Nanobody mutants against a Halobaculum output domain protein

The target was a halobacterial output domain-containing protein from Halobaculum, and the sequence used may be a single domain of it. The site comprised a helical stretch, a strand and the loops around them. All structures and outcomes here were predicted computationally, and none has been tested by experiment.

Target sequence: MPPEIVHEIVTTIADRNGVQPDQLEPPLAAVVDPDALTTVLRDTSGYVTFEYNGYIVTVGDDGTVTVE

Starting nanobody (VHH): EVQLVESGGGLVQPGGSLRLSCAASGFTVSSYNMAWFRQAPGKEREGVSGIISGSGLMYYADSVKGRFTISSDNAKNTVYLQMNSLRPEDTAVYYCARATSLFPRPRDPSEYDYWGKGTLVTVSS

Computed backbone of the complex, before any changes:
């Protein structure tokens, strides 16, 4: 699991929710399997999406994170 | 007994929209990783989009970014591909597939054990 991607997701969403990253519930790993994320992204020039804390998170194969 | 039946293909002008359906029988779609592939004439079959069961995680190829959306309706045991802003290069036979593994490689058709017969999408004026 790439820690930079996880850090960016939780930091961005925590900032938008007005909390610290360690105050987000549920933890990100409870919502998305990090091994699934790594495996799917490694094999393709594509991207994945999932929902976390009411946001749509997009992770590209270059590690780019977008939160909507 | 396992069957996947695609529908919704057809002829559409560039910029148009189509919704493909994959009706599954013999298994529950929410219990498996499901994907859409496409194959254009003279090209290899390529992965377009997929759903990873139990995680809410969806995969998309860069070539369809912002234009295609995968979804499912578990009550109907059906997977959908909403295709918007269609381009001539989207012309292909689209196939629905069920994965054999928990984390299939999207471009590797050998990761999928059952396939539909395909539905033809033609994007042309």
């Amino acid at each position: 699991m790439p820690p930079e991607i996880v850090h960016e997701i939780v930091t961005t969403i925590a900032d938008r929710n007005g909390v610290q990253p360690d105050q987000l519930e549920p933890p990100l790993a409870a919502v998305v399997d990090p091994d699934a994320l790594t495996t799917v992204l490694r094999d393709t020039s594509g991207y994945v999406t999932f929902e976390y804390n009411g946001y749509i998170v997009t992770v590209g194969d270059d590690g780019t994170v977008t939160v909507e | 007994e396992v069957q996947l039946v695609e529908s919704g293909g057809g002829l559409v002008q560039p910029g148009g929209s189509l919704r493909l359906s994959c009706a599954a029988s013999g298994f529950t779609v929410s219990s498996y990783n499901m994907a859409w592939f496409r194959q254009a004439p003279g090209k290899e079959r390529e992965g377009v989009s997929g759903i990873i069961s139990g995680s809410g995680l969806m995969y998309y190829a860069d070539s369809v970014k912002g234009r295609f959306t995968i979804s499912s309706d578990n009550a109907k045991n059906t997977v959908y591909l909403q295709m918007n802003s269609l381009r001539p290069e989207d012309t292909a036979v689209y196939y629905c597939a069920r994965a054999t593994s928990l984390f299939p490689r999207p471009r590797d058709p050998s990761e999928y054990d059952y396939w539909g017969k395909g539905t033809l999408v033609t994007v042309s004026s």

The target's helical stretch carried Ala36, Leu37, Thr39, Val40 and Leu41, with Asp33 and Asp35 near its start. A polar loop from Arg42 to Ser45 led into the strand, Gly46 to Phe50. Numbering is sequential along each chain, without an antibody scheme. All mutations were in the nanobody, and any residue numbered from 31 to 50 below is the target's.

In the starting design, the backbones of nanobody Met58, Tyr60 and Asp62 hydrogen-bonded to those of target Thr49, Tyr47 and Ser45. CDR2 contributed hydrophobic side chains, while CDR3 lay against the helix and polar loop. Each mutant was made from, and compared with, the working design, meaning the best one up to that point.

The mutation p.Tyr59Ile in CDR2 left predicted binding about the same. Tyrosine had packed on target Val40, while isoleucine met both Val40 and Val48, and nanobody Leu57 picked up Phe50. A branched aliphatic side chain apparently suited these valines about as well as a ring did. The working design stayed unchanged.

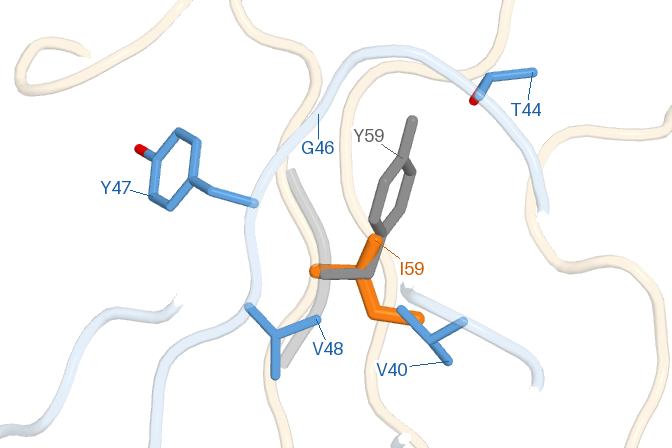
Close-up of p.Tyr59Ile with target Val40 and Val48, showing the old side chain in gray, the new one in orange and target residues in blue. Each close-up shows one of several predicted models, with close polar atoms joined by dashes; a bond that most other predictions lack is treated as absent in the text.

With p.Ser55Leu + p.Arg105Tyr + p.Arg107Gln, the nanobody was about as likely to bind as before, by the model. In CDR2, Leu55 reached target Ala36, where serine had only grazed Val31. In CDR3, Tyr105 traded the salt bridge to Asp43 for packing on Arg42 and Asp43, and Gln107 lost arginine's hydrogen bond to Ser45. Gains and losses may have cancelled, and none of the three was kept.

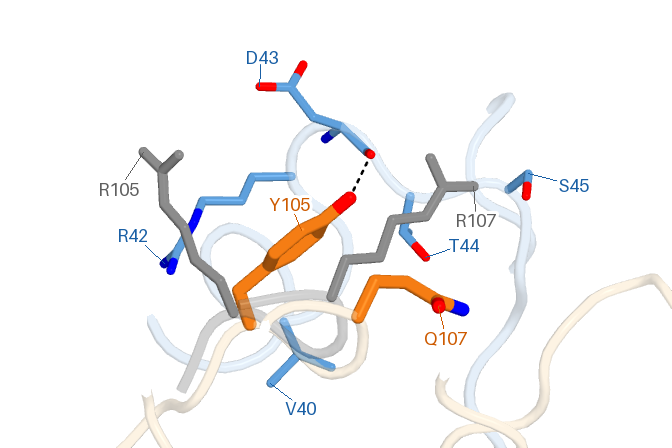
Close-up of p.Arg105Tyr + p.Arg107Gln with target Arg42, Asp43, Thr44 and Ser45.

The p.Leu57Phe mutant showed no real change in predicted binding. Leucine in this CDR2 position had rested on target Val32, Leu37 and Val48, and the ring lay on Ala36, Leu37, Val40 and Val48. The greasy patch between helix and strand seemed to accept either hydrophobic shape. Leu57 was retained.

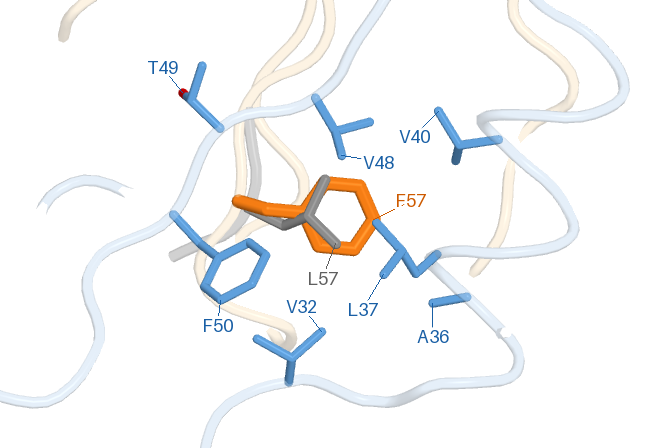
Close-up of p.Leu57Phe with target Val32, Ala36, Leu37, Val40 and Val48.

For p.Phe103Ile in CDR3, the model predicted neither better nor worse binding. Phenylalanine had covered target Ala36 and Thr39, whereas isoleucine hardly reached Thr39. Nanobody Leu57 gained contact with Phe50. Either that compensated or the ring had been contributing little. The mutation was not adopted.

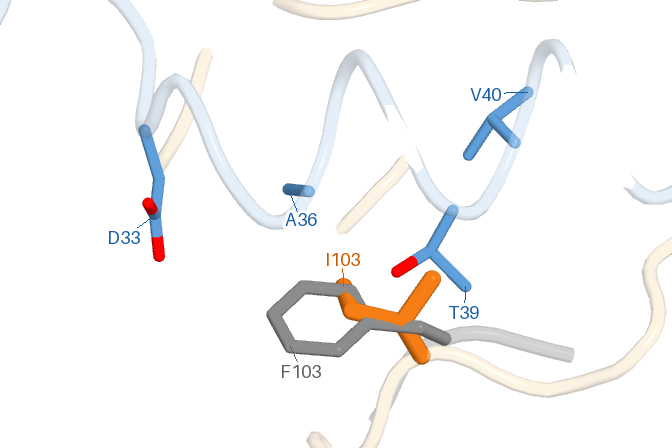
Close-up of p.Phe103Ile with target Ala36 and Thr39.

The pair p.Ser55Tyr + p.Phe103Tyr was predicted to improve binding. Tyr103 kept phenylalanine's packing on target Ala36 and Thr39 and added a hydrogen bond to Asp33. Tyr55 also leaned on Asp33, which serine had not reached. A hydroxyl is a natural partner for a carboxylate, so the new bond plausibly helped, although the two mutations were not separated. Both entered the working design.

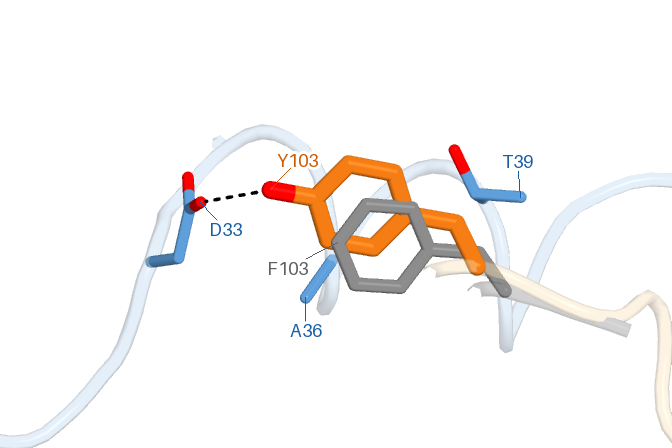
Close-up of p.Phe103Tyr with target Asp33, Ala36 and Thr39.

The p.Arg107Phe mutant was less likely to bind, by the model. In the working design, Arg107 hydrogen-bonded to the backbone of target Asp43 and packed on Thr44, which phenylalanine only brushed. Nanobody Tyr59 also lost a hydrogen bond to Thr44, and Ile52 left Val40. A rigid, nonpolar ring probably fitted poorly beside this polar loop, and it was discarded.

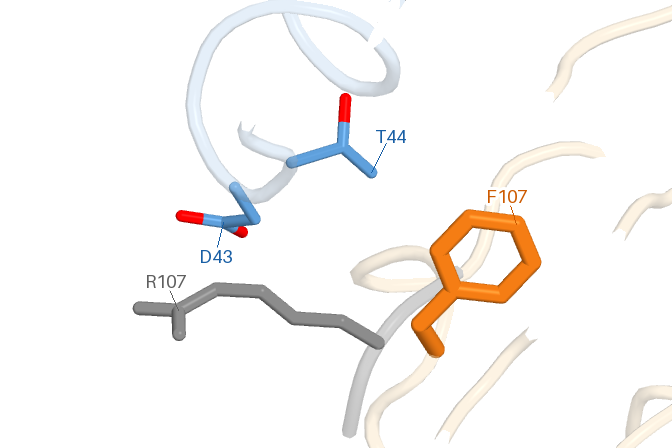
Close-up of p.Arg107Phe with target Asp43 and Thr44.

Introducing p.Leu102Lys into CDR3 improved predicted binding. Leucine had made no lasting contact with the target, and lysine came only just within reach of Asp33. Direct contacts therefore explained little, though a positive charge near an acidic patch may have helped at longer range. Lys102 was carried forward.

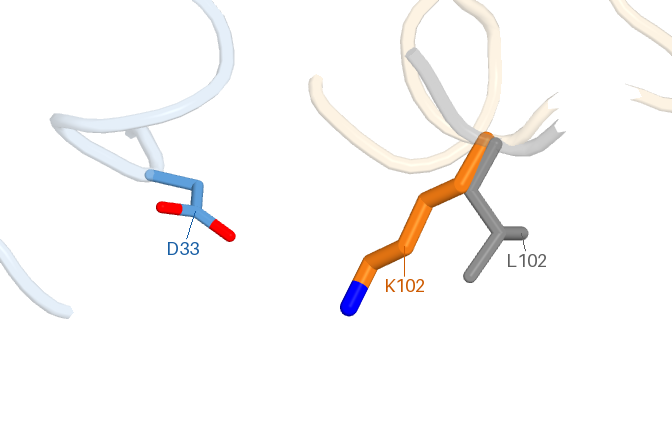
Close-up of p.Leu102Lys with target Asp33.

The mutation p.Tyr103Trp was predicted to impair binding. Tyrosine had hydrogen-bonded to target Asp33 while packing on Asp33, Asp35, Ala36 and Thr39. Tryptophan held on to Ala36 alone, and nanobody Leu57 lost its own contact there. The larger ring apparently could not reproduce tyrosine's fit or its polar bond, so Tyr103 stayed.

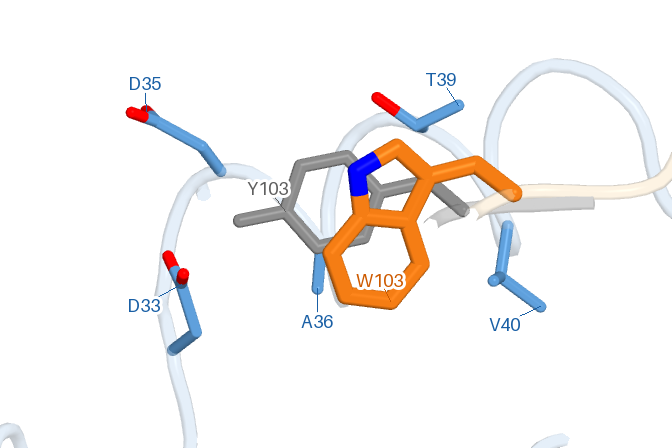
Close-up of p.Tyr103Trp with target Asp33, Asp35, Ala36 and Thr39.

With p.Pro106Ala in CDR3, the nanobody became less likely to bind, by the model. Proline and alanine both packed on target Val40, so the contacts did not account for the drop. Proline restricts the backbone, and in this version of the loop that may have been useful. The working design kept it.

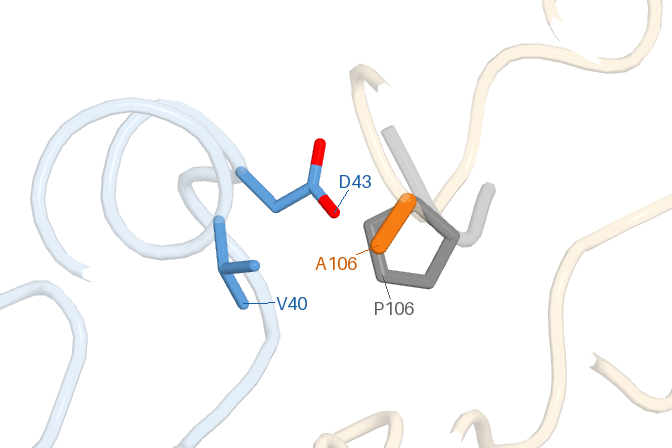
Close-up of p.Pro106Ala with target Val40 and Asp43.

The combination p.Tyr55Val + p.Tyr103Asp was predicted to impair binding severely. The model could not place this mutant reliably, so its contacts were unknown. Both tyrosines had touched target Asp33, and an aspartate at 103 would replace a hydrogen-bonding ring with a negative charge near Asp33 and Asp35. Repulsion was a plausible cause, though Val55 may have contributed. Both were rejected.

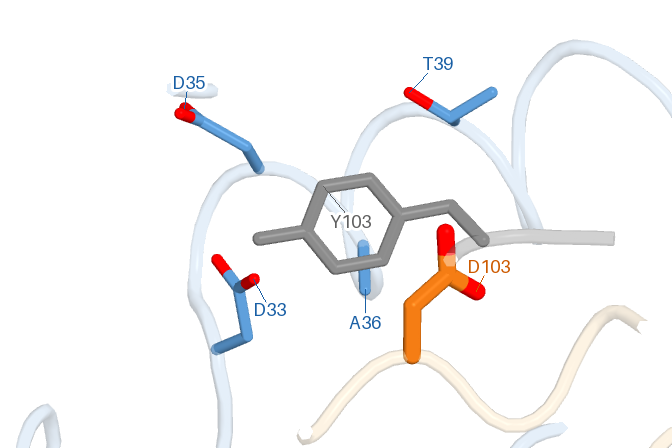
Close-up of p.Tyr103Asp with target Asp33, Asp35, Ala36 and Thr39.

The mutant p.Arg105Glu + p.Pro106Asp + p.Arg107Gly was far less likely to bind, by the model. Glu105 put a like charge beside target Asp43, which arginine had lightly touched. Asp106 hydrogen-bonded to Thr44 in place of proline's packing on Val40, and Gly107 made no stable contact. Nanobody Tyr103 also lost much of its packing. Swapping two positive charges for two negative ones probably ill suited this acidic surface, and the set was dropped.

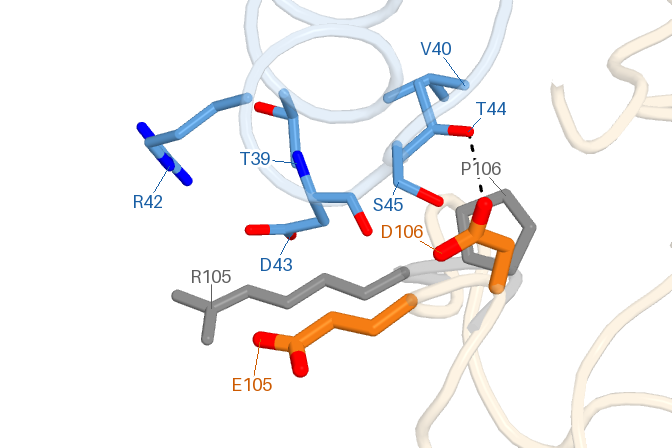
Close-up of p.Arg105Glu + p.Pro106Asp with target Val40, Asp43 and Thr44.

Together, p.Pro106Ala + p.Arg107Gly were predicted to improve binding. Ala106 still packed on target Val40 and now made a backbone-to-backbone hydrogen bond with it, which proline cannot donate because it lacks an amide hydrogen. Gly107 largely gave up arginine's contact with Thr44, while nanobody Tyr59 gained Leu41. Since alanine alone had been unfavorable, the flexible glycine probably let the loop settle into a position where the bond could form. Both joined the working design.

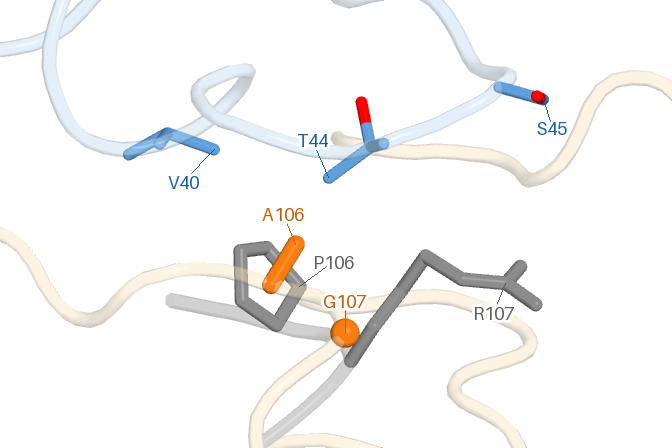
Close-up of p.Pro106Ala + p.Arg107Gly with target Val40, Thr44 and Ser45.

For p.Leu57Arg + p.Pro104Gly, predicted binding fell sharply, and no dependable arrangement of the complex emerged. Leu57 had sat on target Leu37, Val48 and Phe50, while Pro104 in CDR3 had only skimmed Thr39 and Val40. Burying a charge in that hydrophobic patch would be costly, and glycine may also have loosened CDR3 too much. Neither was kept.

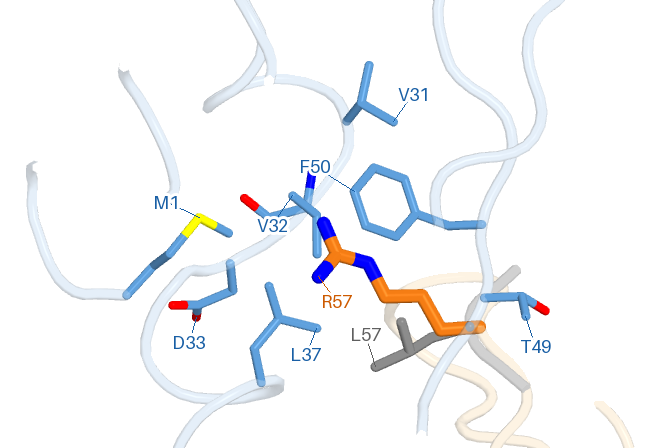
Close-up of p.Leu57Arg, laid onto the earlier design's pose, with target Val32, Leu37 and Phe50.

The pair p.Tyr59Lys + p.Arg105Ser made binding much less likely, by the model. Tyr59 had by then spread across target Val40, Leu41, Thr44, Gly46 and Val48. Lysine kept only the valines and hydrogen-bonded to the Val40 backbone, while nanobody Ala106 lost both its bond and its packing there. Ser105 reduced the Asp43 salt bridge to a hydrogen bond. Lysine may have displaced Ala106, but the effects were not isolated, and both mutations were rejected.

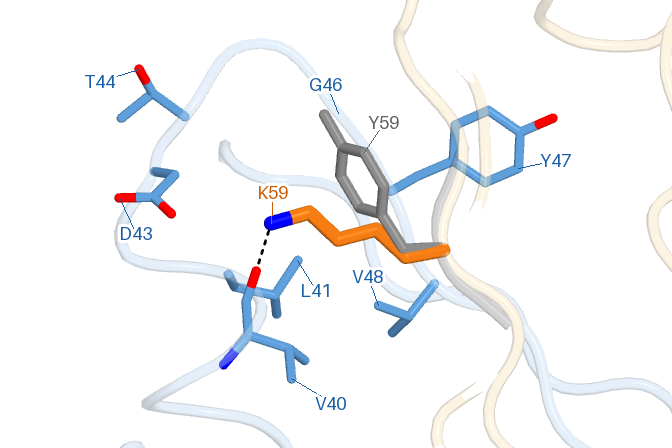
Close-up of p.Tyr59Lys with target Val40, Leu41, Thr44, Gly46 and Val48.

The set p.Gly56Arg + p.Tyr59Trp + p.Pro104Phe was predicted to impair binding. Positions 56 and 104 remained marginal to the interface. Trp59 retained target Val40 and Val48 but lost Leu41, Thr44 and Gly46, and nanobody Asp62 lost its backbone bond to Ser45. The bulkier ring may have disturbed the pairing with the strand, though the other mutations could have shared the blame. The working design was unchanged.

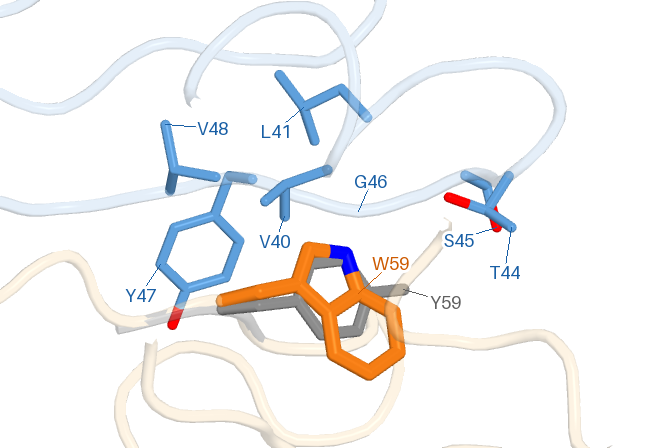
Close-up of p.Tyr59Trp with target Val40, Leu41, Thr44, Ser45, Gly46 and Val48.

The p.Tyr55Glu mutant was more likely to bind, by the model. Tyr55 had come to rest on target Val32, whereas glutamate packed on Asp33 and hydrogen-bonded to its backbone. Nanobody Leu57 also regained Ala36. The backbone bond apparently outweighed having two carboxylates close together, perhaps helped by Lys102 nearby. Glu55 was adopted.

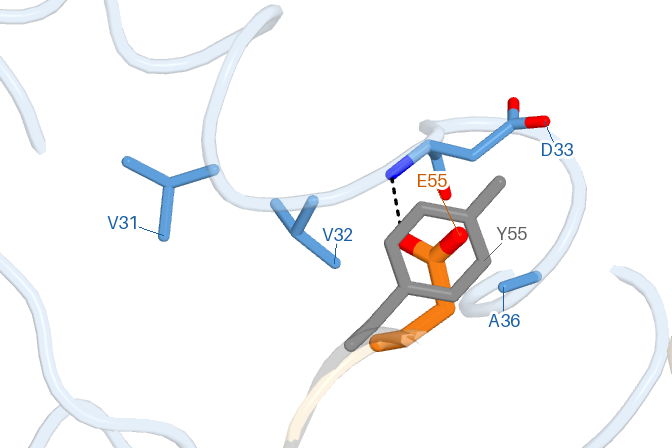
Close-up of p.Tyr55Glu with target Val31, Val32, Asp33 and Ala36.

With p.Gly56Ile + p.Tyr59Gly, the model predicted much weaker binding. Ile56 found target Val31, but Gly59 gave up tyrosine's broad packing and only grazed Tyr47 and Val48. Nanobody Glu55 also lost its hold on Asp33. Removing the ring probably left a gap between helix and strand, and isoleucine may have shifted CDR2. The pair was discarded.

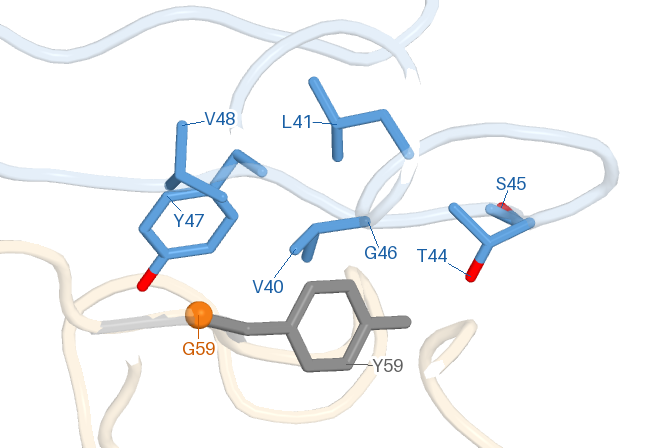
Close-up of p.Tyr59Gly with target Val40, Leu41, Thr44, Gly46, Tyr47 and Val48.

The combination p.Gly54Ser + p.Ala99Ser + p.Thr100Val was predicted to improve binding. None of these positions, 54 in CDR2 or 99 and 100 in CDR3, touched the target consistently before or after. Nanobody Glu55 kept its backbone bond to Asp33 but no longer crowded that residue's charge. An indirect effect on loop shape was possible, although the contacts gave no firm explanation. All three were carried forward.

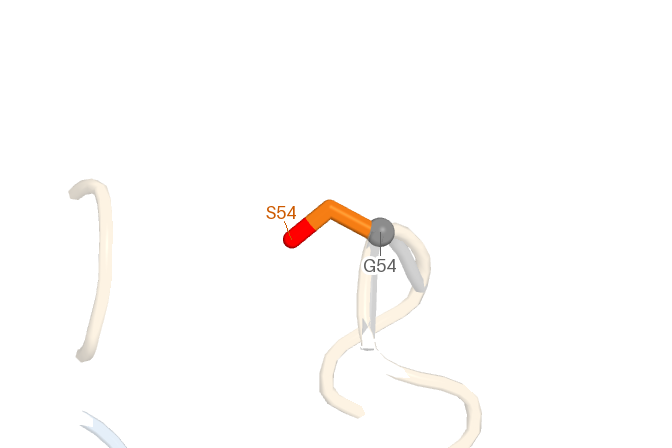
Close-up of p.Gly54Ser, with no target residue near enough to be drawn.

The mutant p.Glu55Ser + p.Tyr103Leu was less likely to bind, by the model. Leu103 covered the same target residues as tyrosine, plus Val40, but both positions lost their hydrogen bonds to Asp33. Nanobody Leu57 also slipped off Ala36 and Leu37. A new salt bridge from Lys102 to Asp33 apparently did not make up for these losses, and neither mutation was kept.

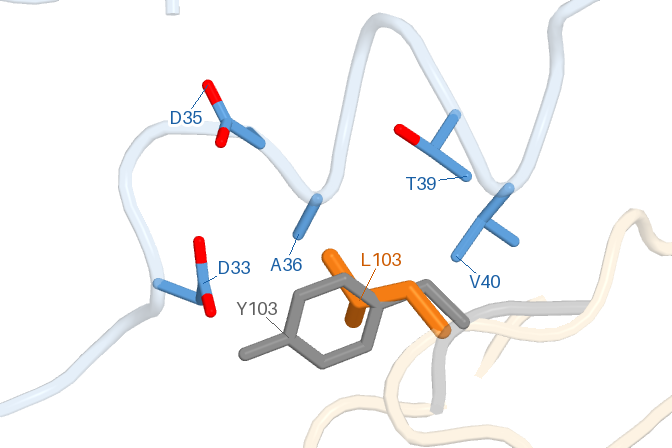
Close-up of p.Tyr103Leu with target Asp33, Asp35, Ala36, Thr39 and Val40.

The best design overall carried p.Gly54Ser + p.Ser55Glu + p.Ala99Ser + p.Thr100Val + p.Leu102Lys + p.Phe103Tyr + p.Pro106Ala + p.Arg107Gly. By the model, it was far more likely to bind than the starting nanobody, and its interface was predicted with confidence.

Final nanobody: EVQLVESGGGLVQPGGSLRLSCAASGFTVSSYNMAWFRQAPGKEREGVSGIISSEGLMYYADSVKGRFTISSDNAKNTVYLQMNSLRPEDTAVYYCARSVSKYPRAGDPSEYDYWGKGTLVTVSS

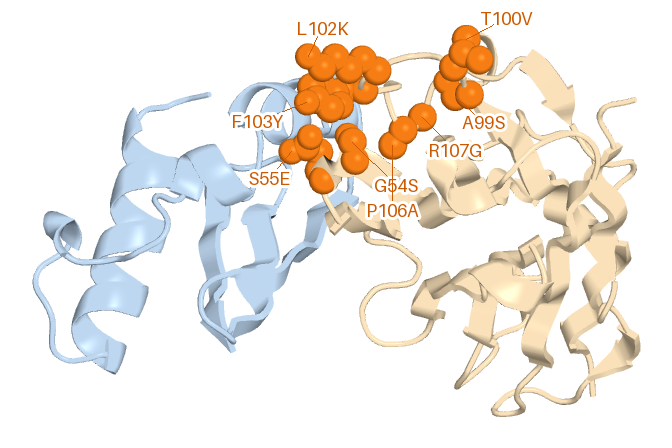
The whole final complex, with the target in pale blue, the nanobody in pale orange and side chains that differ from the start as orange spheres.

The predictions favored a binder that paired its backbone with the target's strand through Met58, Tyr60 and Asp62, and covered the adjacent hydrophobic surface with Ile52, Leu57 and Tyr59. Position 57 accepted leucine or phenylalanine. At 59, isoleucine matched tyrosine in the starting design, but later mutants containing lysine, tryptophan or glycine there all fared worse.

Around target Asp33, the model preferred hydrogen bonds from Tyr103 to that residue and from Glu55 to its backbone, with Lys102 close by. At the other end of the helix, it favored Ala106 bonding to the Val40 backbone, a gain seen only with Gly107 beside it. Arg105 supplied a salt bridge to Asp43, though one mutant with tyrosine there broke even.

The predictions argued against tryptophan at 103 and phenylalanine at 107. With less certainty, because these came in combinations, they also argued against a charge at 57 and acidic residues at 103, 105 or 106. Charge alone was a poor guide, since glutamate was favored beside Asp33 where it could reach the backbone.